# Side-chain swaps in a minibinder against Legionella single-stranded DNA-binding protein

The starting design is a 92-residue helical minibinder that lies across the strands of Legionella single-stranded DNA-binding protein. Every structure and every effect on binding described here is computed by a predictive model, and none is measured.

Target sequence: MTASLNRVQLIGNLGADPKSIAGKDGQSFVTATLATNESFKQNDEWQTRVEWHQLVLFGKLTKIAEYLKKGSQVYLEGKLRSNQWTDNEGKTRQALSIVVSHIQLLNSSKSADESSNKTAEEHMAQMREILQPDSEEIPY

Starting binder sequence: DPWSMFFYKDELQSKLFQRLVSLIDKNAKSEEDKAALQTGVLFLMIAKGFGLDDAHAEKYLKQFSPSQQKTLREAWEMVKEYAEEYEKKLNQ

This is the structural model for those sequences.
């Protein structure tokens, strides 16, 4: 049996209020979109690239959804799941989602207005603080 | 796995995903909107995998904007059609 590793860690902001449904016998799940930003320098100018991620939460993690809204900043861990298909031109296509195994709300949406005015340096400092090791206070 | 039927690569699955991608591409107004629609489709596949009915799907869809709801209702029909054909294939 060959060992493998499939792990993702992200810090980012939700693109919309999470969407949820309550099902019977553990059929509850939540979906969300997460934006991550990458700052890079090109021709002596700072640029920003946004990556969008599709998240899914199952089971007890779905309880966190009532604390999340558009703009909520979260730390998460999870695994990649992919769907592959062949398009009409014969090309292999792929769509990725992240099955979340751990999630922590980092900031309220009220601080999102302040973060929109922050410089890249301020964002990086804030990220370093957020990336501190998890505490046992993380809600599920 | 509630959506394992959607990971089974074959002609039927490829037709579904091509239809879903085309639907999203035609209706998405921005990259953010596209991401929301992609996540909505993911939700619908999971919902179908759990065996949730039209009433559950509709509850979910009401959480989206009106234009997104229209697009995702079309996606739900495509997902249901696929699931029926998949089940027929398993029973052969």
């Amino acid at each position: 049996m060959t060992a493998s590793l499939n792990r993702v860690q992200l810090i980012g902001n939700l693109g919309a209020d999470p969407k949820s449904i309550a099902g019977k016998d553990g059929q509850s799940f939540v979906t969300a979109t997460l934006a991550t930003n990458e700052s890079f320098k090109q021709n002596d100018e700072w640029q920003t690239r946004v990556e969008w991620h599709q998240l899914v939460l199952f089971g007890k993690l779905t309880k966190i959804a009532e604390y999340l809204k558009k703009g909520s900043q979260v730390y998460l861990e999870g695994k990649l799941r992919s769907n592959q298909w062949t398009d009409n031109e014969g090309k292999t296509r792929q769509a990725l989602s992240i099955v979340v195994s751990h999630i922590q709300l980092l900031n309220s949406s009220k601080s999102a207005d302040e973060s929109s005015n922050k410089t890249a340096e301020e964002h990086m400092a804030q990220m370093r603080e957020i990336l501190q090791p998890d505490s046992e206070e993380i809600p599920y | 796995d509630p959506w394992s039927m959607f990971f089974y690569k074959d002609e039927l699955q490829s037709k579904l995903f091509q239809r879903l991608v085309s639907l999203i591409d035609k209706n998405a107004k921005s990259e953010e909107d596209k991401a929301a629609l992609q996540t909505g489709v993911l939700f619908l596949m999971i919902a179908k995998g759990f065996g949730l009915d039209d009433a559950h799907a509709e509850k979910y869809l009401k959480q989206f904007s009106p234009s997104q709801q229209k697009t995702l209702r079309e996606a739900w029909e495509m997902v249901k059609e696929y699931a029926e054909e998949y089940e027929k294939k398993l029973n052969q």

The binder's opening loop rests Trp3 on target Val56, Phe58 and Val99, while helix 1 gathers Ser14, Phe17 and Val21 around target Trp85. Helix 2 crosses the sheet, from target Trp52 and Lys70 at one end to Phe29 and Phe58 at the other. Helix 3 runs beside target Lys19, Ser20 and Ile21. Each round makes its swaps in the template, meaning the best design so far.

1. What does Q18N, which shortens an amide side chain on helix 1, do to the design? The modelled interface improves greatly, and this variant becomes the template. Binder Gln18 simply rests against target Asp87 and Asn88. Asn18 stays against Asp87 and hydrogen-bonds to target Trp85 and the backbone of Thr86. Removing one methylene probably puts the amide at a suitable distance from these partners.

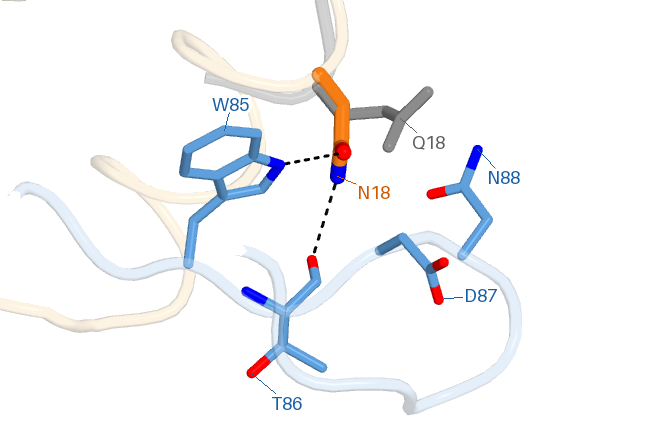
Q18N beside target Trp85, Thr86, Asp87 and Asn88, with the old side chain gray, the new one orange and the target's residues blue. Throughout, dashed lines are the polar contacts of just the one model drawn; only those that persist from model to model count as bonds in the text.

2. How does the pair F17T+Q38L fare? It underperforms badly in silico. In the template, Phe17 on helix 1 lies against target Asn83 and Trp85, and Gln38 on helix 2 hydrogen-bonds to target Gln54. The variant cannot be placed reliably. Threonine offers less packing surface and leucine's side chain cannot hydrogen-bond, so either swap could be responsible.

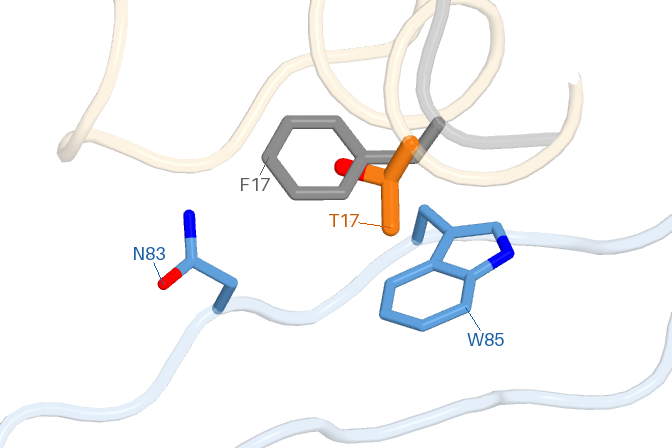
F17T laid onto the template's pose, with target Asn83 and Trp85.

3. What follows from D1E+F43Y+A47P+L52E? The set is predicted to destabilize the complex severely, leaving no dependable pose. Beforehand, binder Asp1 forms a salt bridge with target Arg81, and Phe43 covers target Ser20, Ile21, Phe29 and Thr31. Binder Ala47 grazes Phe29, and Leu52 leans on Ile21. Proline within helix 2 and a charge beside hydrophobic Ile21 are plausible causes, though neither is isolated.

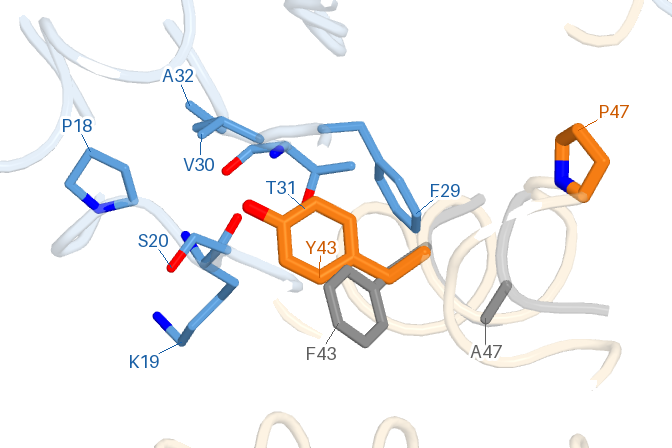
F43Y+A47P laid onto the template's pose, near target Lys19, Ser20, Phe29 and Thr31.

4. Does L42W, in the middle of helix 2, help or hurt? By the score it is far inferior. Binder Leu42 touches target Val56, and tryptophan keeps that contact while also reaching target Ser97. However, binder Ile46 loses its packing against target Phe58. The bulky ring may prop the helix away from the sheet, so that a local gain costs a neighbour its fit.

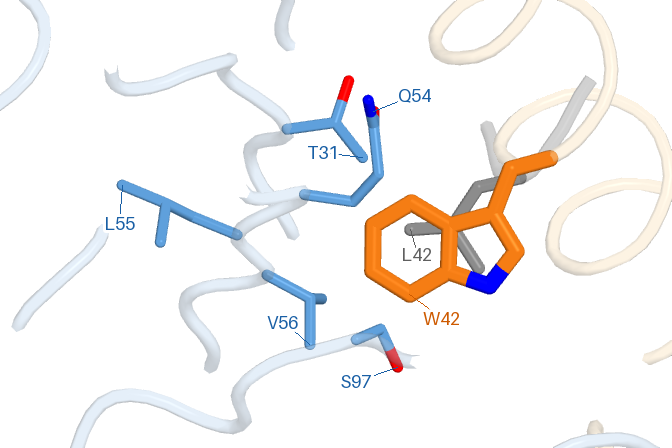
L42W with target Thr31, Gln54, Val56 and Ser97.

5. What happens when two positions become valine, in A47V+Y60V? The modelled interface deteriorates sharply, and the binder's placement becomes uncertain. In the template, Ala47 on helix 2 only brushes target Phe29, and Tyr60 on helix 3 only brushes target Ser20 and Ile21. Such light contacts do not explain so large a loss.

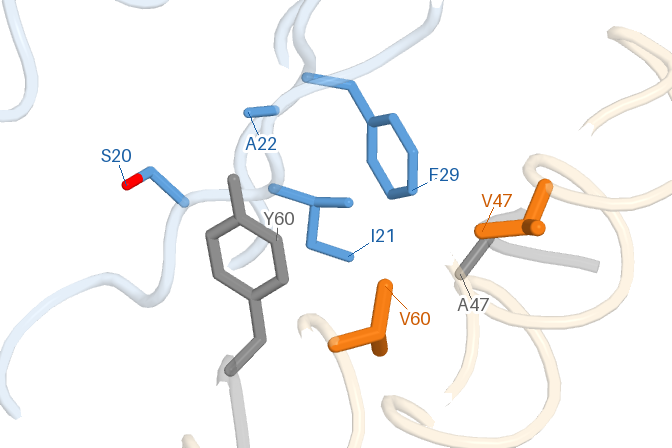
A47V+Y60V with target Ser20, Ile21, Ala22 and Phe29.

6. Where does D1N+E32F+A35G+F64I leave the design? It underperforms by a wide margin in silico, with no trustworthy pose. The swaps remove the acids that pair binder Asp1 with target Arg81 and binder Glu32 with target Lys70. They also take Ala35's methyl group away from target Thr33 and Trp52, and Phe64's ring away from target Lys19. Lost charge pairing and a helix-loosening glycine may both contribute.

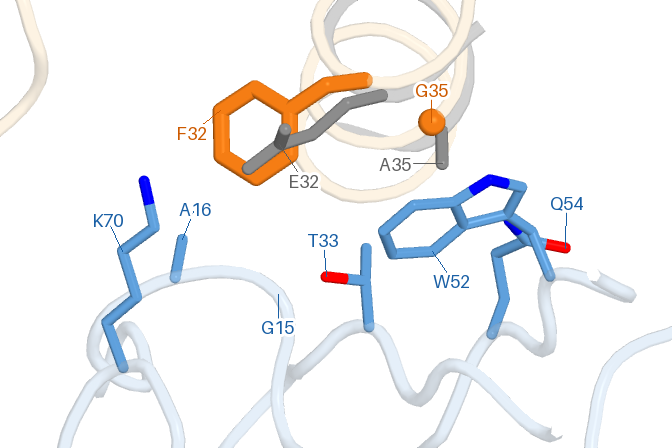
E32F+A35G laid onto the template's pose, near target Thr33, Trp52, Gln54 and Lys70.

7. How does the design respond to K9N, in the loop before helix 1? The swap is predicted to destabilize the complex. Binder Lys9 lies along target Gln84 and Trp85, which Asn9 scarcely reaches, and binder Ser14 stops packing against target Thr86. Lysine's long hydrocarbon stem probably serves as a packing surface here.

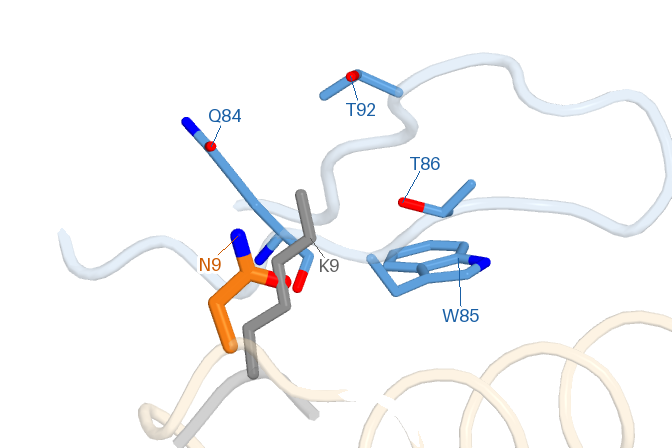
K9N with target Gln84, Trp85, Thr86 and Thr92.

8. What is the effect of F7Y+Q38E+F50N+Y60F? The result is much inferior by the score and has no reliable pose. In the template, Phe7 lies along target Arg81 to Asn83, Gln38 bonds to target Gln54, Phe50 meets target Gln27 and Phe58, and Tyr60 makes only glancing contact. A small amide at 50 might leave Phe58 uncovered, and a charge at 38 might be costly to bury, but the effects cannot be separated.

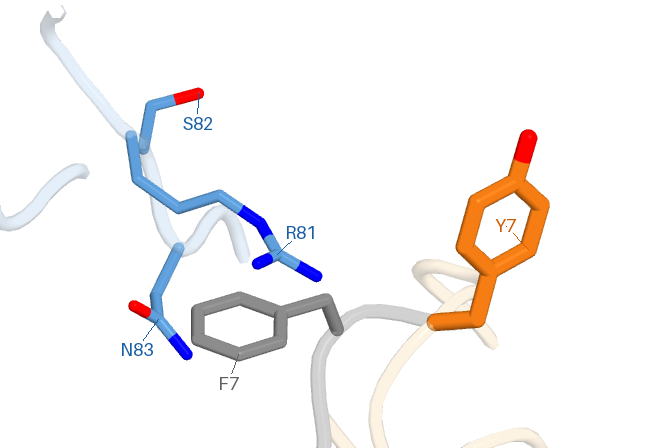
F7Y laid onto the template's pose, with target Arg81, Ser82 and Asn83.

9. What comes of E32N+Q38V+I46V+F50Y, all on helix 2? The modelled interface deteriorates greatly, and the new contacts are uncertain. Asparagine cannot keep Glu32's salt bridge to target Lys70, nor valine Gln38's hydrogen bond to target Gln54. Binder Ile46, which sits among target Phe29, Val56 and Phe58, is shortened too. These losses may add up, masking whatever Tyr50 does near target Gln27.

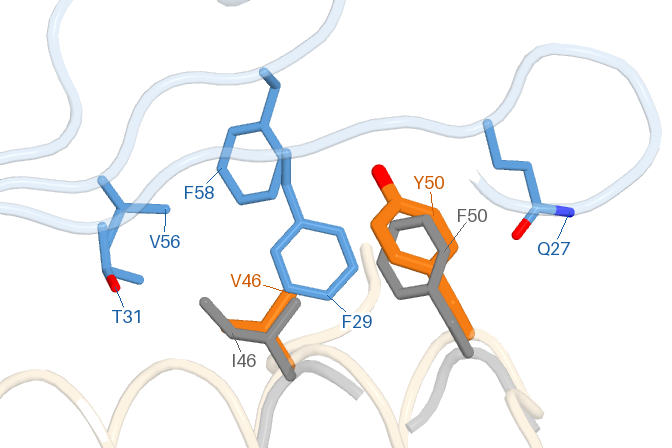
I46V+F50Y with target Gln27, Phe29, Val56 and Phe58.

10. How does F17A+N18H+A35R+F50L compare with the template? It underperforms heavily in silico and finds no convincing placement. Binder Phe17 and Asn18 both engage target Trp85, so packing and hydrogen bonding there change together. Arginine may also crowd the spot Ala35 fills beside target Thr33 and Trp52, while Leu50 offers target Phe58 no ring. No single swap can be blamed.

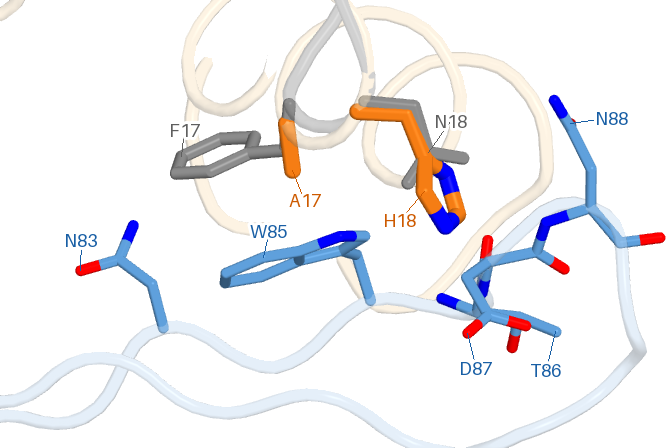
F17A+N18H laid onto the template's pose, near target Asn83, Trp85, Thr86 and Asp87.

11. What about N18L alone, which changes polarity at a similar size? It is predicted to destabilize the complex strongly. Leu18 touches target Asp87 and Asn88 but cannot make asparagine's hydrogen bonds to Trp85 and Thr86. Binder Lys9 and Ser14 also lose their packing against Trp85 and Thr86, respectively. Together with round 1, this suggests that the position needs both a short reach and a polar tip.

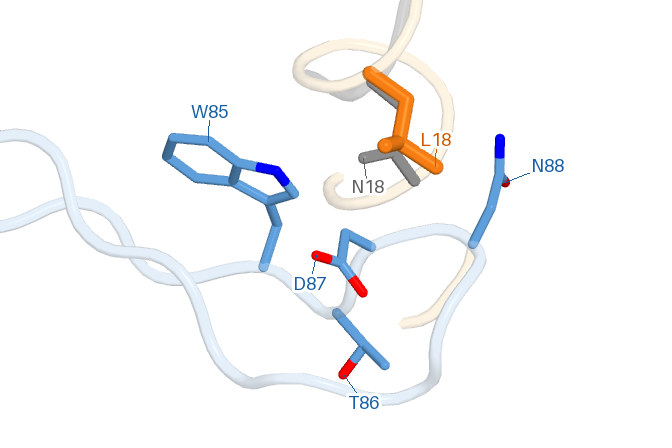
N18L with target Trp85, Thr86, Asp87 and Asn88.

12. What does exchanging one ring for another do, in F17H? The variant is far inferior by the score. Binder Phe17 nestles against target Asn83 and Trp85, whereas with histidine the binder has no well-defined position. This lone swap shows that position 17 matters, probably because a smaller, more polar ring is a poor hydrophobic partner for Trp85.

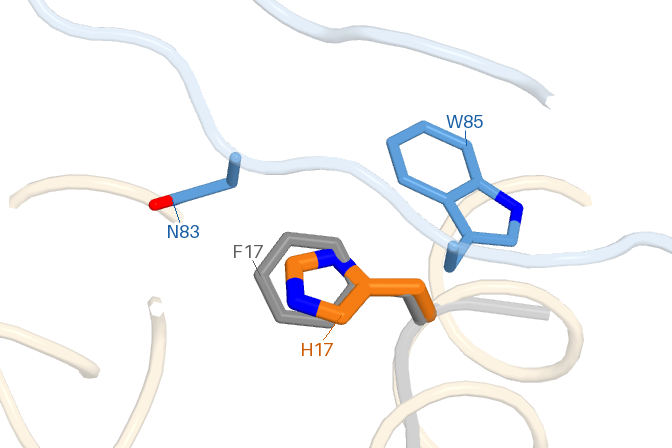
F17H with target Asn83 and Trp85.

13. Which way does F7H+N18Y move the design? The modelled interface deteriorates steeply. Binder His7 touches and hydrogen-bonds to target Arg81 but gives up Phe7's contacts with Ser82 and Asn83. Binder Tyr18 lies against target Asp87 and Asn88, bonding to the latter instead of Trp85 and Thr86. The new hydrogen bonds apparently do not repay what is lost.

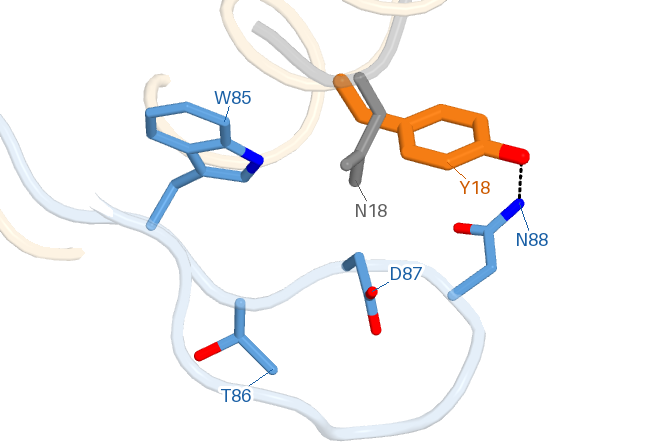
N18Y with target Trp85, Thr86, Asp87 and Asn88.

14. What happens with two smaller side chains, in T39S+Y60V? The pair greatly outperforms the template in silico, and both swaps are carried forward. On helix 2, Thr39 rests on target Thr31, Ala32 and Thr33, whereas Ser39 hydrogen-bonds to Thr31. The backbones of binder Ser39 and Ala35 now bond to target Gln54, and Val60 settles against target Ile21. Losing a methyl group may let helix 2 approach the sheet, though neither swap is tested alone. Y60V also appears in round 5, so its company evidently matters.

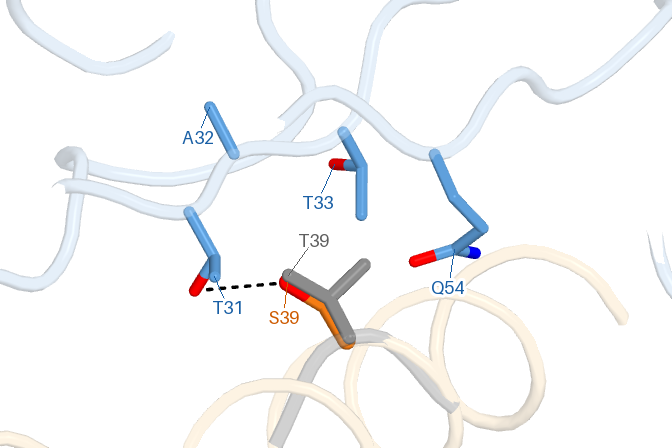
T39S with target Thr31, Ala32, Thr33 and Gln54.

15. How does redistributing the aromatic rings with F7M+F43G+F50Y+V60Y turn out? It is superior by the score and becomes the template. Binder Tyr50 keeps the packing against target Gln27, Phe29 and Phe58 and adds a backbone hydrogen bond to Gln27. The restored Tyr60 lies on target Lys19 and Ile21 and bonds to Thr31, while binder Ala47 closes on Phe29. In exchange, Met7 and Gly43 keep little of the phenylalanines' contact, binder Asp1 loses its salt bridge, and Ser39 loses its bond to Thr31. Removing Phe43 may make room for Tyr60, but the credit belongs to the whole set.

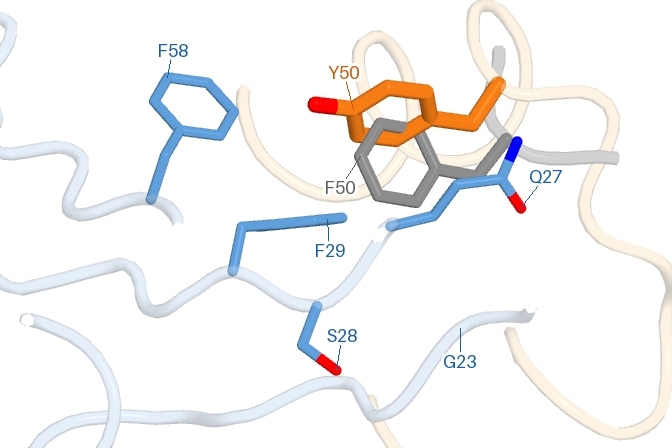
F50Y with target Gly23, Gln27, Phe29 and Phe58.

16. What does Q13S do on helix 1? The modelled interface holds about level, and the template keeps Gln13. Glutamine hydrogen-bonds to the backbone of target Gln84, while serine makes no lasting contact. That bond seems to add little, perhaps because water can replace it.

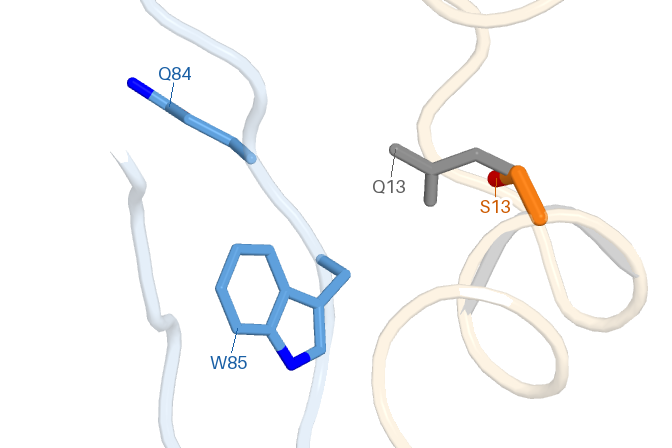
Q13S with target Gln84 and Trp85.

17. How does F6G+F17I+G43L+Y50Q perform? It is predicted to destabilize the complex greatly, and the binder shifts. Gly6 loses Phe6's backbone bond to target Asn83, Ile17 keeps only target Trp85, and Gln50 keeps only target Phe29. Binder Trp3 leaves target Phe58 and Arg81, and Gln13 releases target Gln84. Leu43 gains packing against target Lys19, Ile21 and Thr31, and binder Ser14 and Ser39 gain contacts too, but the losses around Phe58 and Asn83 probably weigh more.

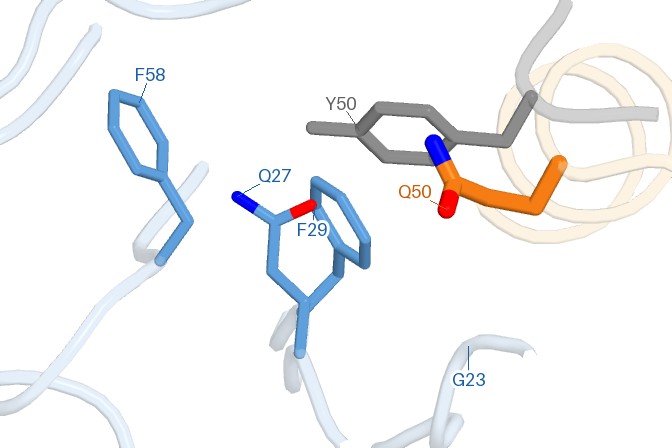
Y50Q with target Gly23, Gln27, Phe29 and Phe58.

18. What results from W3F+F17M+E31P+A36E? It roughly ties in silico, so the template stands. Binder Phe3 keeps target Phe58 and Arg81 but loses Val99, and Met17 keeps target Trp85 but loses Asn83. Pro31, like Glu31, only skims target Trp52. Where Ala36 hardly reaches target Thr33, Glu36 bonds to it, touches target Ala16 and forms a salt bridge with target Lys19. Binder Gln13 gains a bond to Asn83 as Phe6 loses its own. Gains and losses may cancel.

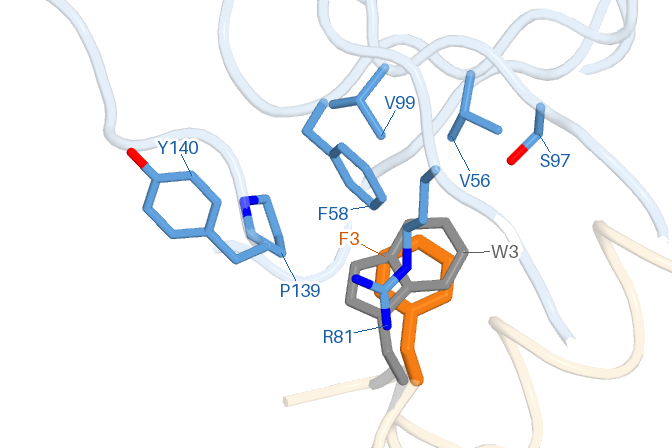
W3F with target Val56, Phe58, Arg81 and Val99.

The best design overall comes from round 15 and is far superior to the start by the score. It carries F7M+Q18N+T39S+F43G+F50Y, with position 60 back at tyrosine, and its interface is predicted with confidence.

Final binder sequence: DPWSMFMYKDELQSKLFNRLVSLIDKNAKSEEDKAALQSGVLGLMIAKGYGLDDAHAEKYLKQFSPSQQKTLREAWEMVKEYAEEYEKKLNQ

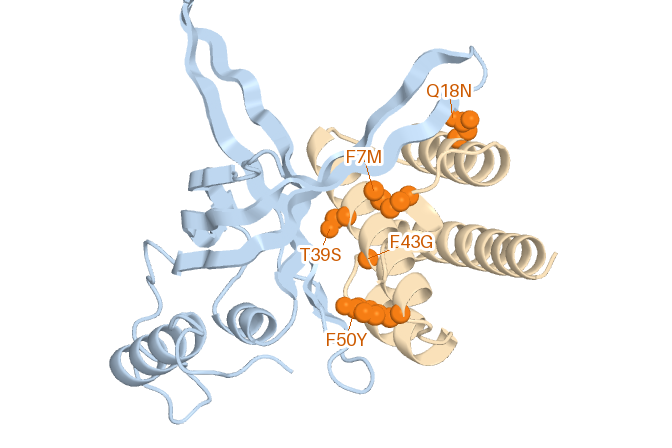
The whole final complex, with the target pale blue, the binder pale orange and the side chains that differ from the start as orange spheres.

What, then, does this target want from a binder? Around target Trp85, the predictions favor hydrophobic packing beside a short hydrogen-bonding amide, supplied by binder Phe17 and Asn18. Single swaps support both choices, as well as the long Lys9 nearby. Methionine at 17 is tolerated in one combination, and Gln13 appears dispensable.

Across the sheet, the predictions favor a close-lying helix 2, with small residues at binder positions 35, 39 and 47 and leucine at 42. Polar partners face polar target residues, Glu32 meeting target Lys70 and Gln38 meeting target Gln54. Binder Trp3, Ile46 and Tyr50 cover the hydrophobic patch around target Phe58, and Tyr60, accompanied by Gly43, reaches target Ile21 and Thr31. Apart from Leu42, these preferences rest on grouped swaps and are less certain.

The predictions disfavor histidine at 17, glutamine or leucine at 18, asparagine at 9 and tryptophan at 42. More tentatively, they argue against proline at 47, small polar side chains at 50, and giving up the polar partners of target Lys70 and Gln54.